The target was the putative sugar epimerase YhfK from Bacillaceae.

Target sequence: MNYTILHPGGLLNEPGTGKIKAADYVVRDTIPREDVAQTAVAALNEEKTYHRAFDLVTGETEIKEALKNI

Starting nanobody sequence: QVQLVESGGGLVQPGGSLRLSCAASRSISSFDFMGWYRQAPGKERESVASHVFDDIILYADSVKGRFTISRDNAKNTVYLQMNSLKPEDTAVYYCTTLRSFILSASWGQGTQVTVSS

The predicted pose of the binder on its target:
């Protein structure tokens, strides 16, 4: 069973930026719900996230690139 | 863990329509996330349509306006209505559903969609 656990920061009802910071630990911050949704969709298809748990907040890296470098 | 079975694929001519179904082994009313993905031979699997949280629907740019994701909780079934099909939509289509932020990457066998004249 391959699984990924997401720990998003504070959720916002703002338009998504398409850019996140994802790591084992991030400084507490916020993230639009749309970016969390896009991250979940991308993570299902990204093997680098399997069996991982990580934090995510708004950042400066494209979602798919951030997940590949997790 | 819920088990999902995709069906409804087939051979169709360009411009045609198909409706894919994803039957769940248990109720899907407790799921936060639903998604359809596809994989063509020699290509990476890509997201097609997703229903995330109770109000966010995401589509790949290549299918916007042509595909619609929906669900029928009474039948424990999630659907993908595919209209105006193109040869580049040819792929094996997979569905998944998720609870909370615990994401599963288990993939079934899928249902084949072939768009060819």
């Amino acid at each position: 069973m391959n699984y990924t656990i997401l720990h998003p920061g504070g959720l916002l009802n703002e338009p998504g930026t398409g850019k996140i910071k994802a790591a084992d630990y991030v400084v507490r911050d916020t993230i639009p719900r749309e970016d969390v949704a896009q991250t979940a969709v991308a993570a299902l298809n990204e093997e680098k996230t399997y069996h991982r748990a990580f934090d995510l907040v708004t950042g400066e890296t494209e979602i798919k690139e951030a997940l590949k470098n997790i | 863990q819920v088990q999902l079975v995709e069906s409804g694929g087939g051979l169709v001519q360009p411009g045609g329509s198909l409706r894919l179904s994803c039957a769940a082994s248990r109720s899907i009313s407790s799921f936060d996330f639903m998604g359809w993905y596809r994989q063509a031979p020699g290509k990476e699997r890509e997201s097609v349509a997703s229903h995330v949280f109770d109000d966010i629907i995401l589509y790949a740019d290549s299918v916007k306006g042509r595909f619609t994701i929906s669900r029928d909780n009474a039948k424990n079934t999630v659907y993908l209505q595919m209209n105006s099909l193109k040869p580049e939509d040819t792929a094996v289509y997979y569905c998944t559903t998720l609870r909370s932020f615990i994401l599963s990457a288990s993939w079934g066998q899928g249902t084949q969609v072939t768009v060819s004249s």

All structures and binding changes came from computational assessment of predicted interfaces, and none was measured.

## Mutant 1

The V52L+L58I+L103A mutant was predicted to form a looser complex than the starting design. Originally, binder Val52 and Leu58 rested on target Ala37, and binder Leu103 lay against target Thr4, Leu6 and Ala40. Shortening Leu103 may have cost nonpolar packing, but the mutant could not be positioned reliably, leaving the cause unresolved.

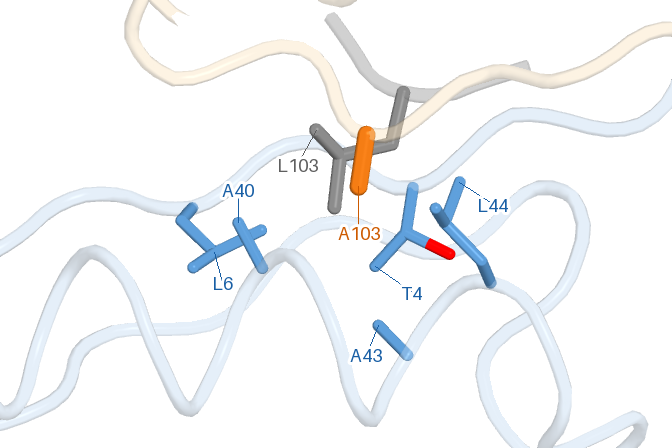
L103A is shown near target Thr4, Leu6 and Ala40, with the old side chain gray, the new one orange and target residues blue. Each close-up shows one of several predicted models, with close polar atoms joined by dashes; the text follows the consensus of the predictions, so the two can differ.

## Mutant 2

F53I+L58K presumably made the binder inferior to the starting design. The mutations removed an aromatic ring from beside target Arg33 and Val36, and put a charge where leucine had met target Ala37 and Gln38. Either could have weakened packing along this helix, although no dependable structure emerged.

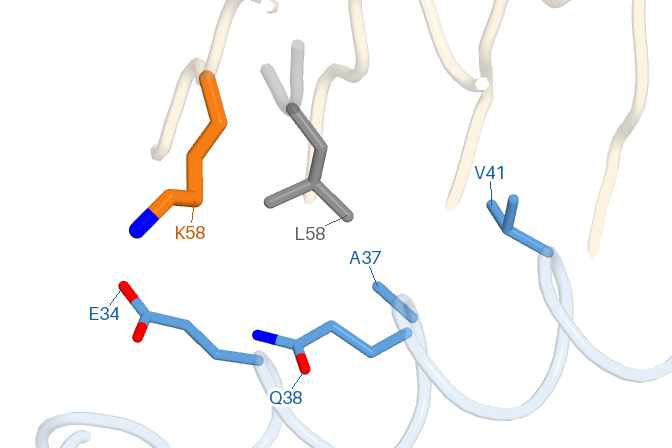
L58K is shown with target Glu34, Ala37, Gln38 and Val41.

## Mutant 3

In silico, the affinity of T96Y+L103H was on par with that of the starting design. Binder Tyr96 leaned on target Leu44, which threonine had only grazed, while His103 preserved leucine's packing and its backbone hydrogen bond to target Thr4. Binder Phe53 and Phe101 lost packing elsewhere, possibly offsetting any gain. Neither mutation was kept.

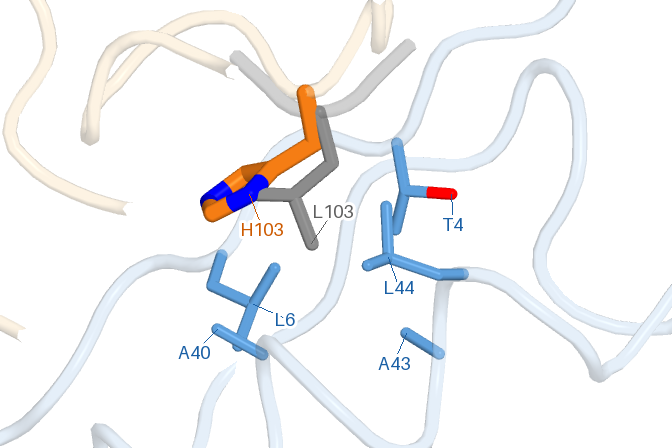
L103H is shown with target Thr4, Leu6 and Ala40.

## Mutant 4

The sequence containing L103I bound as tightly as the starting design in the model. Isoleucine retained the contacts with target Thr4, Leu6 and Ala40 and also reached Leu44. The site apparently tolerated a differently branched hydrophobic residue without benefiting from it, and leucine stayed.

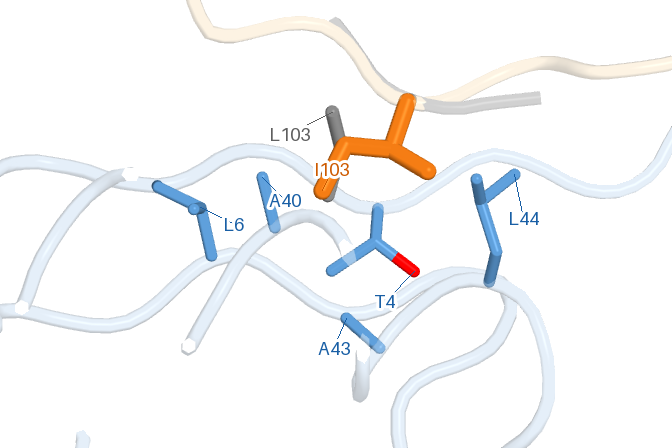
L103I is shown with target Thr4, Leu6, Ala40 and Leu44.

## Mutant 5

For the binder carrying F33Y+L58S, predicted association was disfavored relative to the starting design. A hydroxyl was added to the ring that had touched target Ala40, and a small polar residue replaced the leucine beside target Ala37 and Gln38. Greater polarity may have suited this alanine-bearing surface poorly, but the new binding geometry was uncertain.

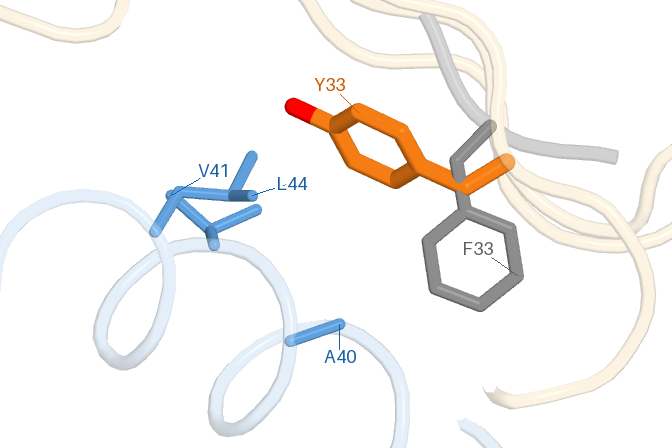
F33Y is shown with target Ala40, Val41 and Leu44.

## Mutant 6

The modelled complex with L58Q+I102Y was as tight as that of the starting design. Binder Gln58 only skimmed the helix against which leucine had packed, whereas Tyr102 kept isoleucine's contact with target Ile5 and added target Tyr3. A loss and a gain may have cancelled, and the pair was not adopted.

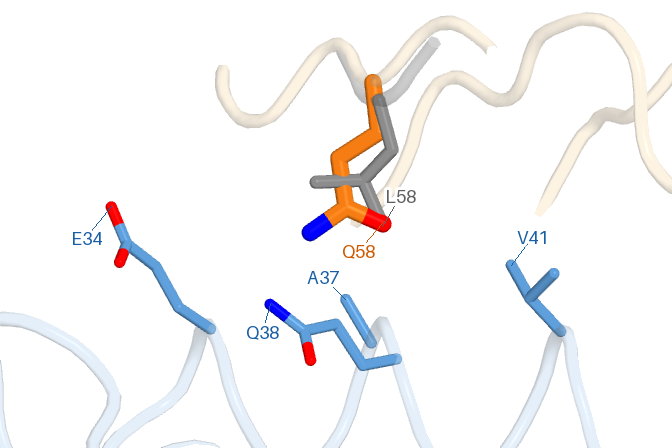
L58Q is shown with target Glu34, Ala37, Gln38 and Val41.

## Mutant 7

In predicted binding, L98F made the binder superior to the starting design. Leucine had packed against target Leu44, and the phenylalanine spanned both Leu44 and Ala40. The larger ring probably covered this hydrophobic patch more fully, even though binder Phe33 lost its packing on target Ala40 and binder Phe53 its packing on target Val36. This mutant became the best design so far.

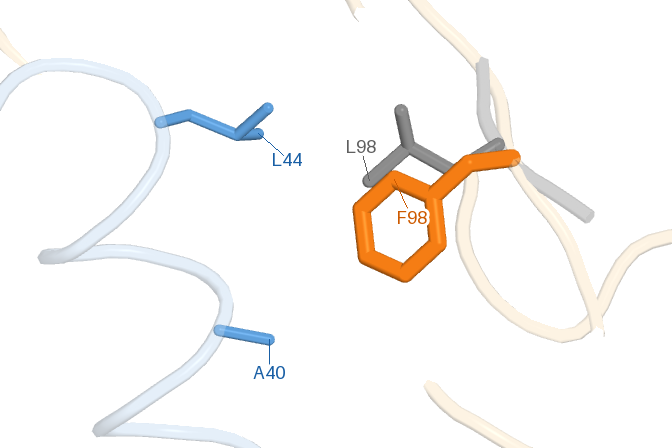
L98F is shown with target Ala40 and Leu44.

## Mutant 8

The computed affinity of I56T+S106M declined sharply relative to the best design so far. Binder Ile56 had lain against target Arg33 and Ala37, but threonine met Glu34 instead. Binder Met106 engaged target Met1, which serine had scarcely reached. Neighboring contacts also shifted, with binder Phe98 losing target Ala40. Poorer packing along the helix plausibly outweighed the methionine contact, though the mutations were not separated.

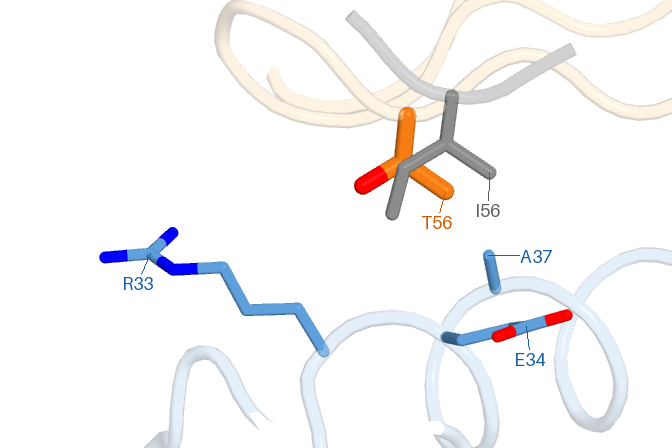
I56T is shown with target Arg33, Glu34 and Ala37.

## Mutant 9

The sequence containing F98L+S100G was predicted to bind more loosely than the best design so far. Restoring binder Leu98 preserved contact with target Leu44 but gave up Ala40. Neither serine nor glycine at binder position 100 touched the target consistently, so loss of the ring was the likelier cause, in agreement with mutant 7.

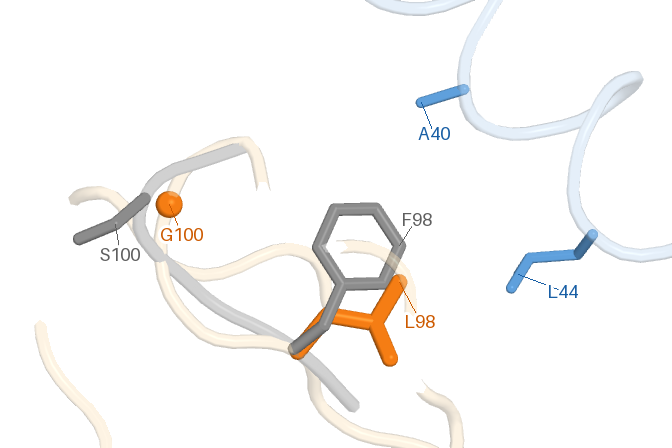
F98L+S100G is shown with target Ala40 and Leu44.

## Mutant 10

With L58T, modelled association was disfavored relative to the best design so far. Leucine had packed against target Ala37 and Gln38, whereas threonine made no lasting contact. This single mutation suggested that the position needed a side chain long enough to reach the helix.

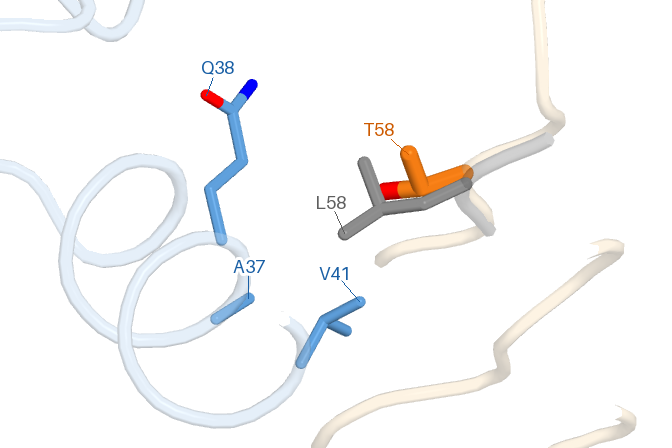
L58T is shown with target Ala37, Gln38 and Val41.

## Mutant 11

The F53I+I56W+L103D complex was predicted to be far weaker than that of the best design so far. Binder Phe53 and Ile56 had both contacted target Arg33, and binder Leu103 had sat against target Leu6 and Ala40. Burying aspartate among those nonpolar residues would probably be costly, and tryptophan might crowd the helix, but no trustworthy structure was available to check either idea.

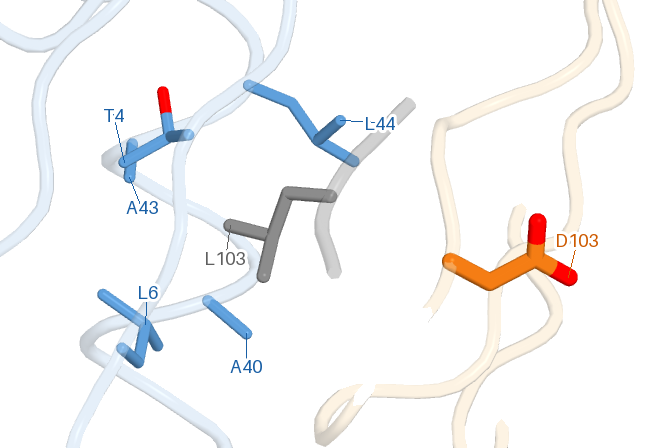
L103D is shown near target Leu6, Ala40 and Leu44, with the mutant overlaid on the earlier design's pose.

## Mutant 12

I102Y+A105P presumably made the binder superior to the best design so far. In that design, binder Ile102 only brushed target Thr4, and binder Ala105 made glancing contact with target Asn2 and Leu44. The new tyrosine packed against target Tyr3 and Ile5, and the proline against Leu44. Broader coverage and a stiffer loop may both have helped, despite packing lost by binder Phe33, Tyr37 and Ile56. Both mutations were carried forward with L98F.

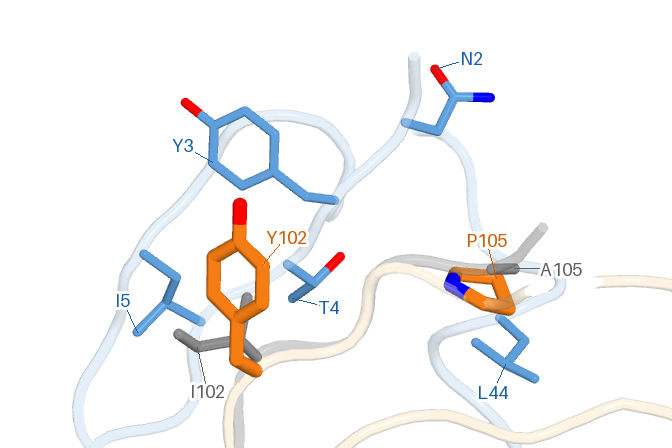
I102Y+A105P is shown with target Tyr3, Ile5 and Leu44.

## Mutant 13

In silico, the affinity of V52W+S100G+S104A improved over the best design so far. Where valine had met target Ala37, tryptophan covered Val36, Ala37 and Ala40, the small alanines presumably leaving room for its broad ring. Binder positions 100 and 104 made marginal contact at most, before or after. Binder Phe101 gained packing on target Leu6, while binder Phe98 lost target Ala40. The contacts pointed to V52W, although it was not tested alone, and all three mutations were kept.

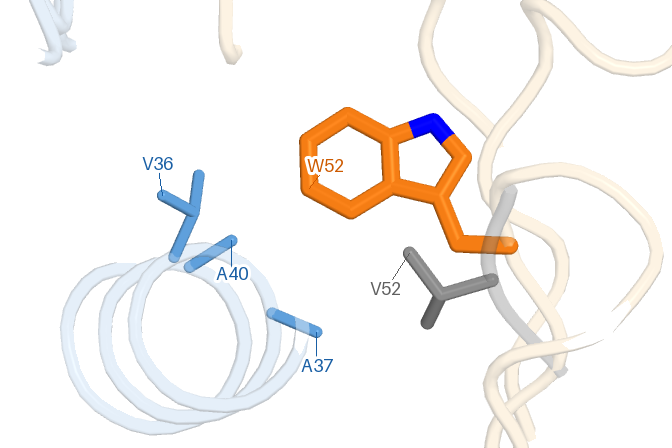
V52W is shown with target Val36, Ala37 and Ala40.

## Mutant 14

The sequence containing S50R+F101R+A104S was modelled as binding much more loosely than the best design so far. One arginine replaced a ring nestled against target Leu6, Pro8 and Val36, and the other replaced a small serine near target Val41. A104S reverted a residue with little contact. Bulky charged groups probably suited these nonpolar surfaces badly, though the mutant's placement could not be established.

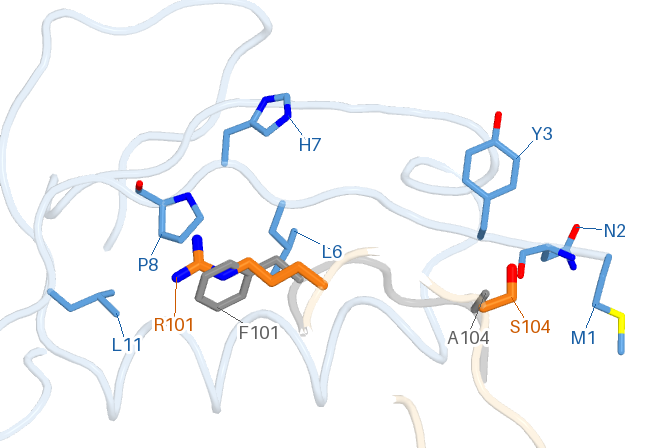
F101R+A104S is shown near target Asn2, Tyr3, Leu6 and Pro8, with the mutant overlaid on the earlier design's pose.

## Mutant 15

For the binder carrying F53P+D55N, predicted association was strongly disfavored relative to the best design so far. Binder Phe53 had packed against target Arg33 while binder Asp55 formed a salt bridge with it, and neither replacement maintained contact with the target. Losing both ring and charge likely released the arginine. Proline may also have distorted the loop, since binder Trp52 lost target Val36.

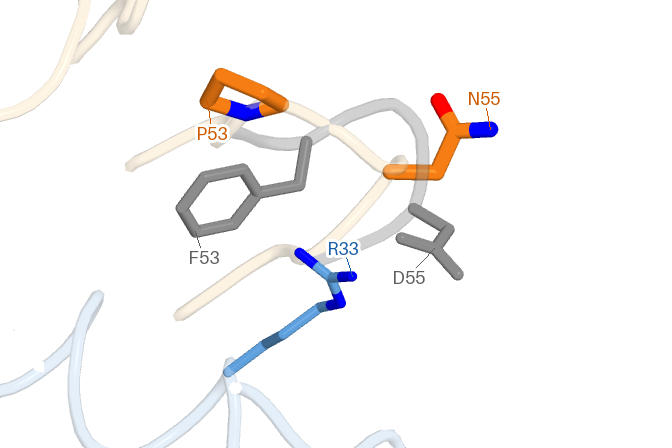
F53P+D55N is shown with target Arg33.

## Mutant 16

The computed D55S+F98L+F101Y complex was much less tight than that of the best design so far. Binder Ser55 lost the salt bridge to target Arg33, and binder Leu98 no longer held target Leu44, whereas Tyr101 reproduced phenylalanine's contacts. Hydrogen bonds from binder Tyr37 and Arg45 also disappeared. D55S and F98L were therefore the more likely causes.

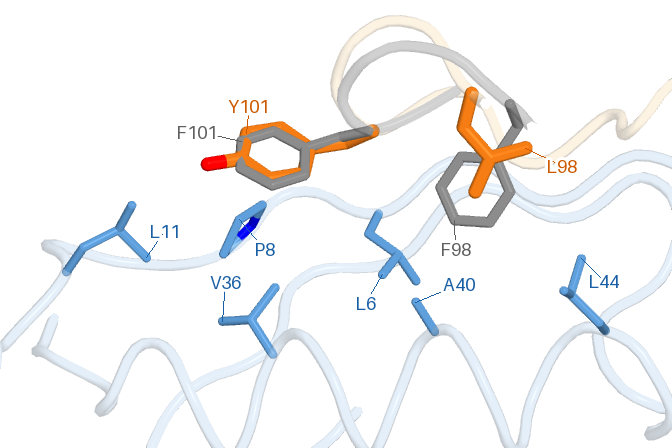
F98L+F101Y is shown with target Leu6, Pro8, Val36 and Leu44.

## Final design and target preferences

The best design overall was mutant 13, carrying V52W+L98F+S100G+I102Y+S104A+A105P. It was predicted to bind far better than the starting design, with a confidently modelled interface.

Final sequence: QVQLVESGGGLVQPGGSLRLSCAASRSISSFDFMGWYRQAPGKERESVASHWFDDIILYADSVKGRFTISRDNAKNTVYLQMNSLKPEDTAVYYCTTFRGFYLAPSWGQGTQVTVSS

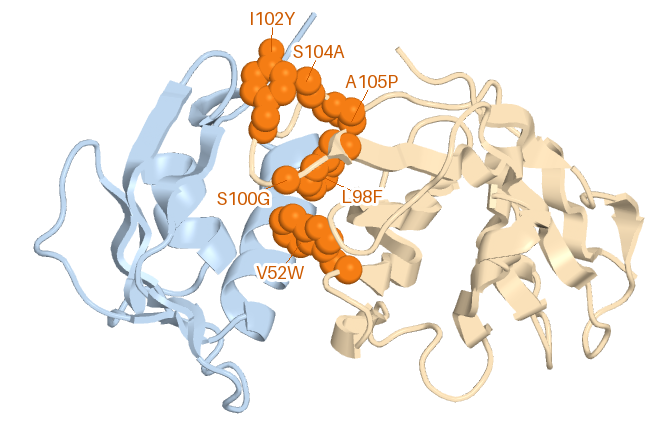
The final complex is shown with the target pale blue, the binder pale orange and the mutated side chains as orange spheres.

The predictions favored broad hydrophobic coverage of the target helix from Val36 to Leu44, supplied by binder Trp52, Leu58, Phe98 and Pro105. Of the retained mutations, only L98F showed a benefit in isolation. Polar contacts flanked this patch: binder Asp55 paired with target Arg33, supported by packing from binder Phe53 and Ile56, while the binder's framework residues Tyr37 and Arg45 hydrogen-bonded to the helix's other end.

Along the target's N-terminal segment, the favored designs kept backbone hydrogen bonds from binder Phe101 to target Leu6 and from binder Leu103 to target Thr4, with an aromatic residue between them at position 102. Position 103 also accepted isoleucine and, alongside T96Y, histidine.

The predictions argued against a short polar residue at binder position 58. On the less direct evidence of combined mutations, they also disfavored alanine or aspartate at 103, arginine at 50 or 101, removal of the ring at 98, and disruption of the contacts around target Arg33.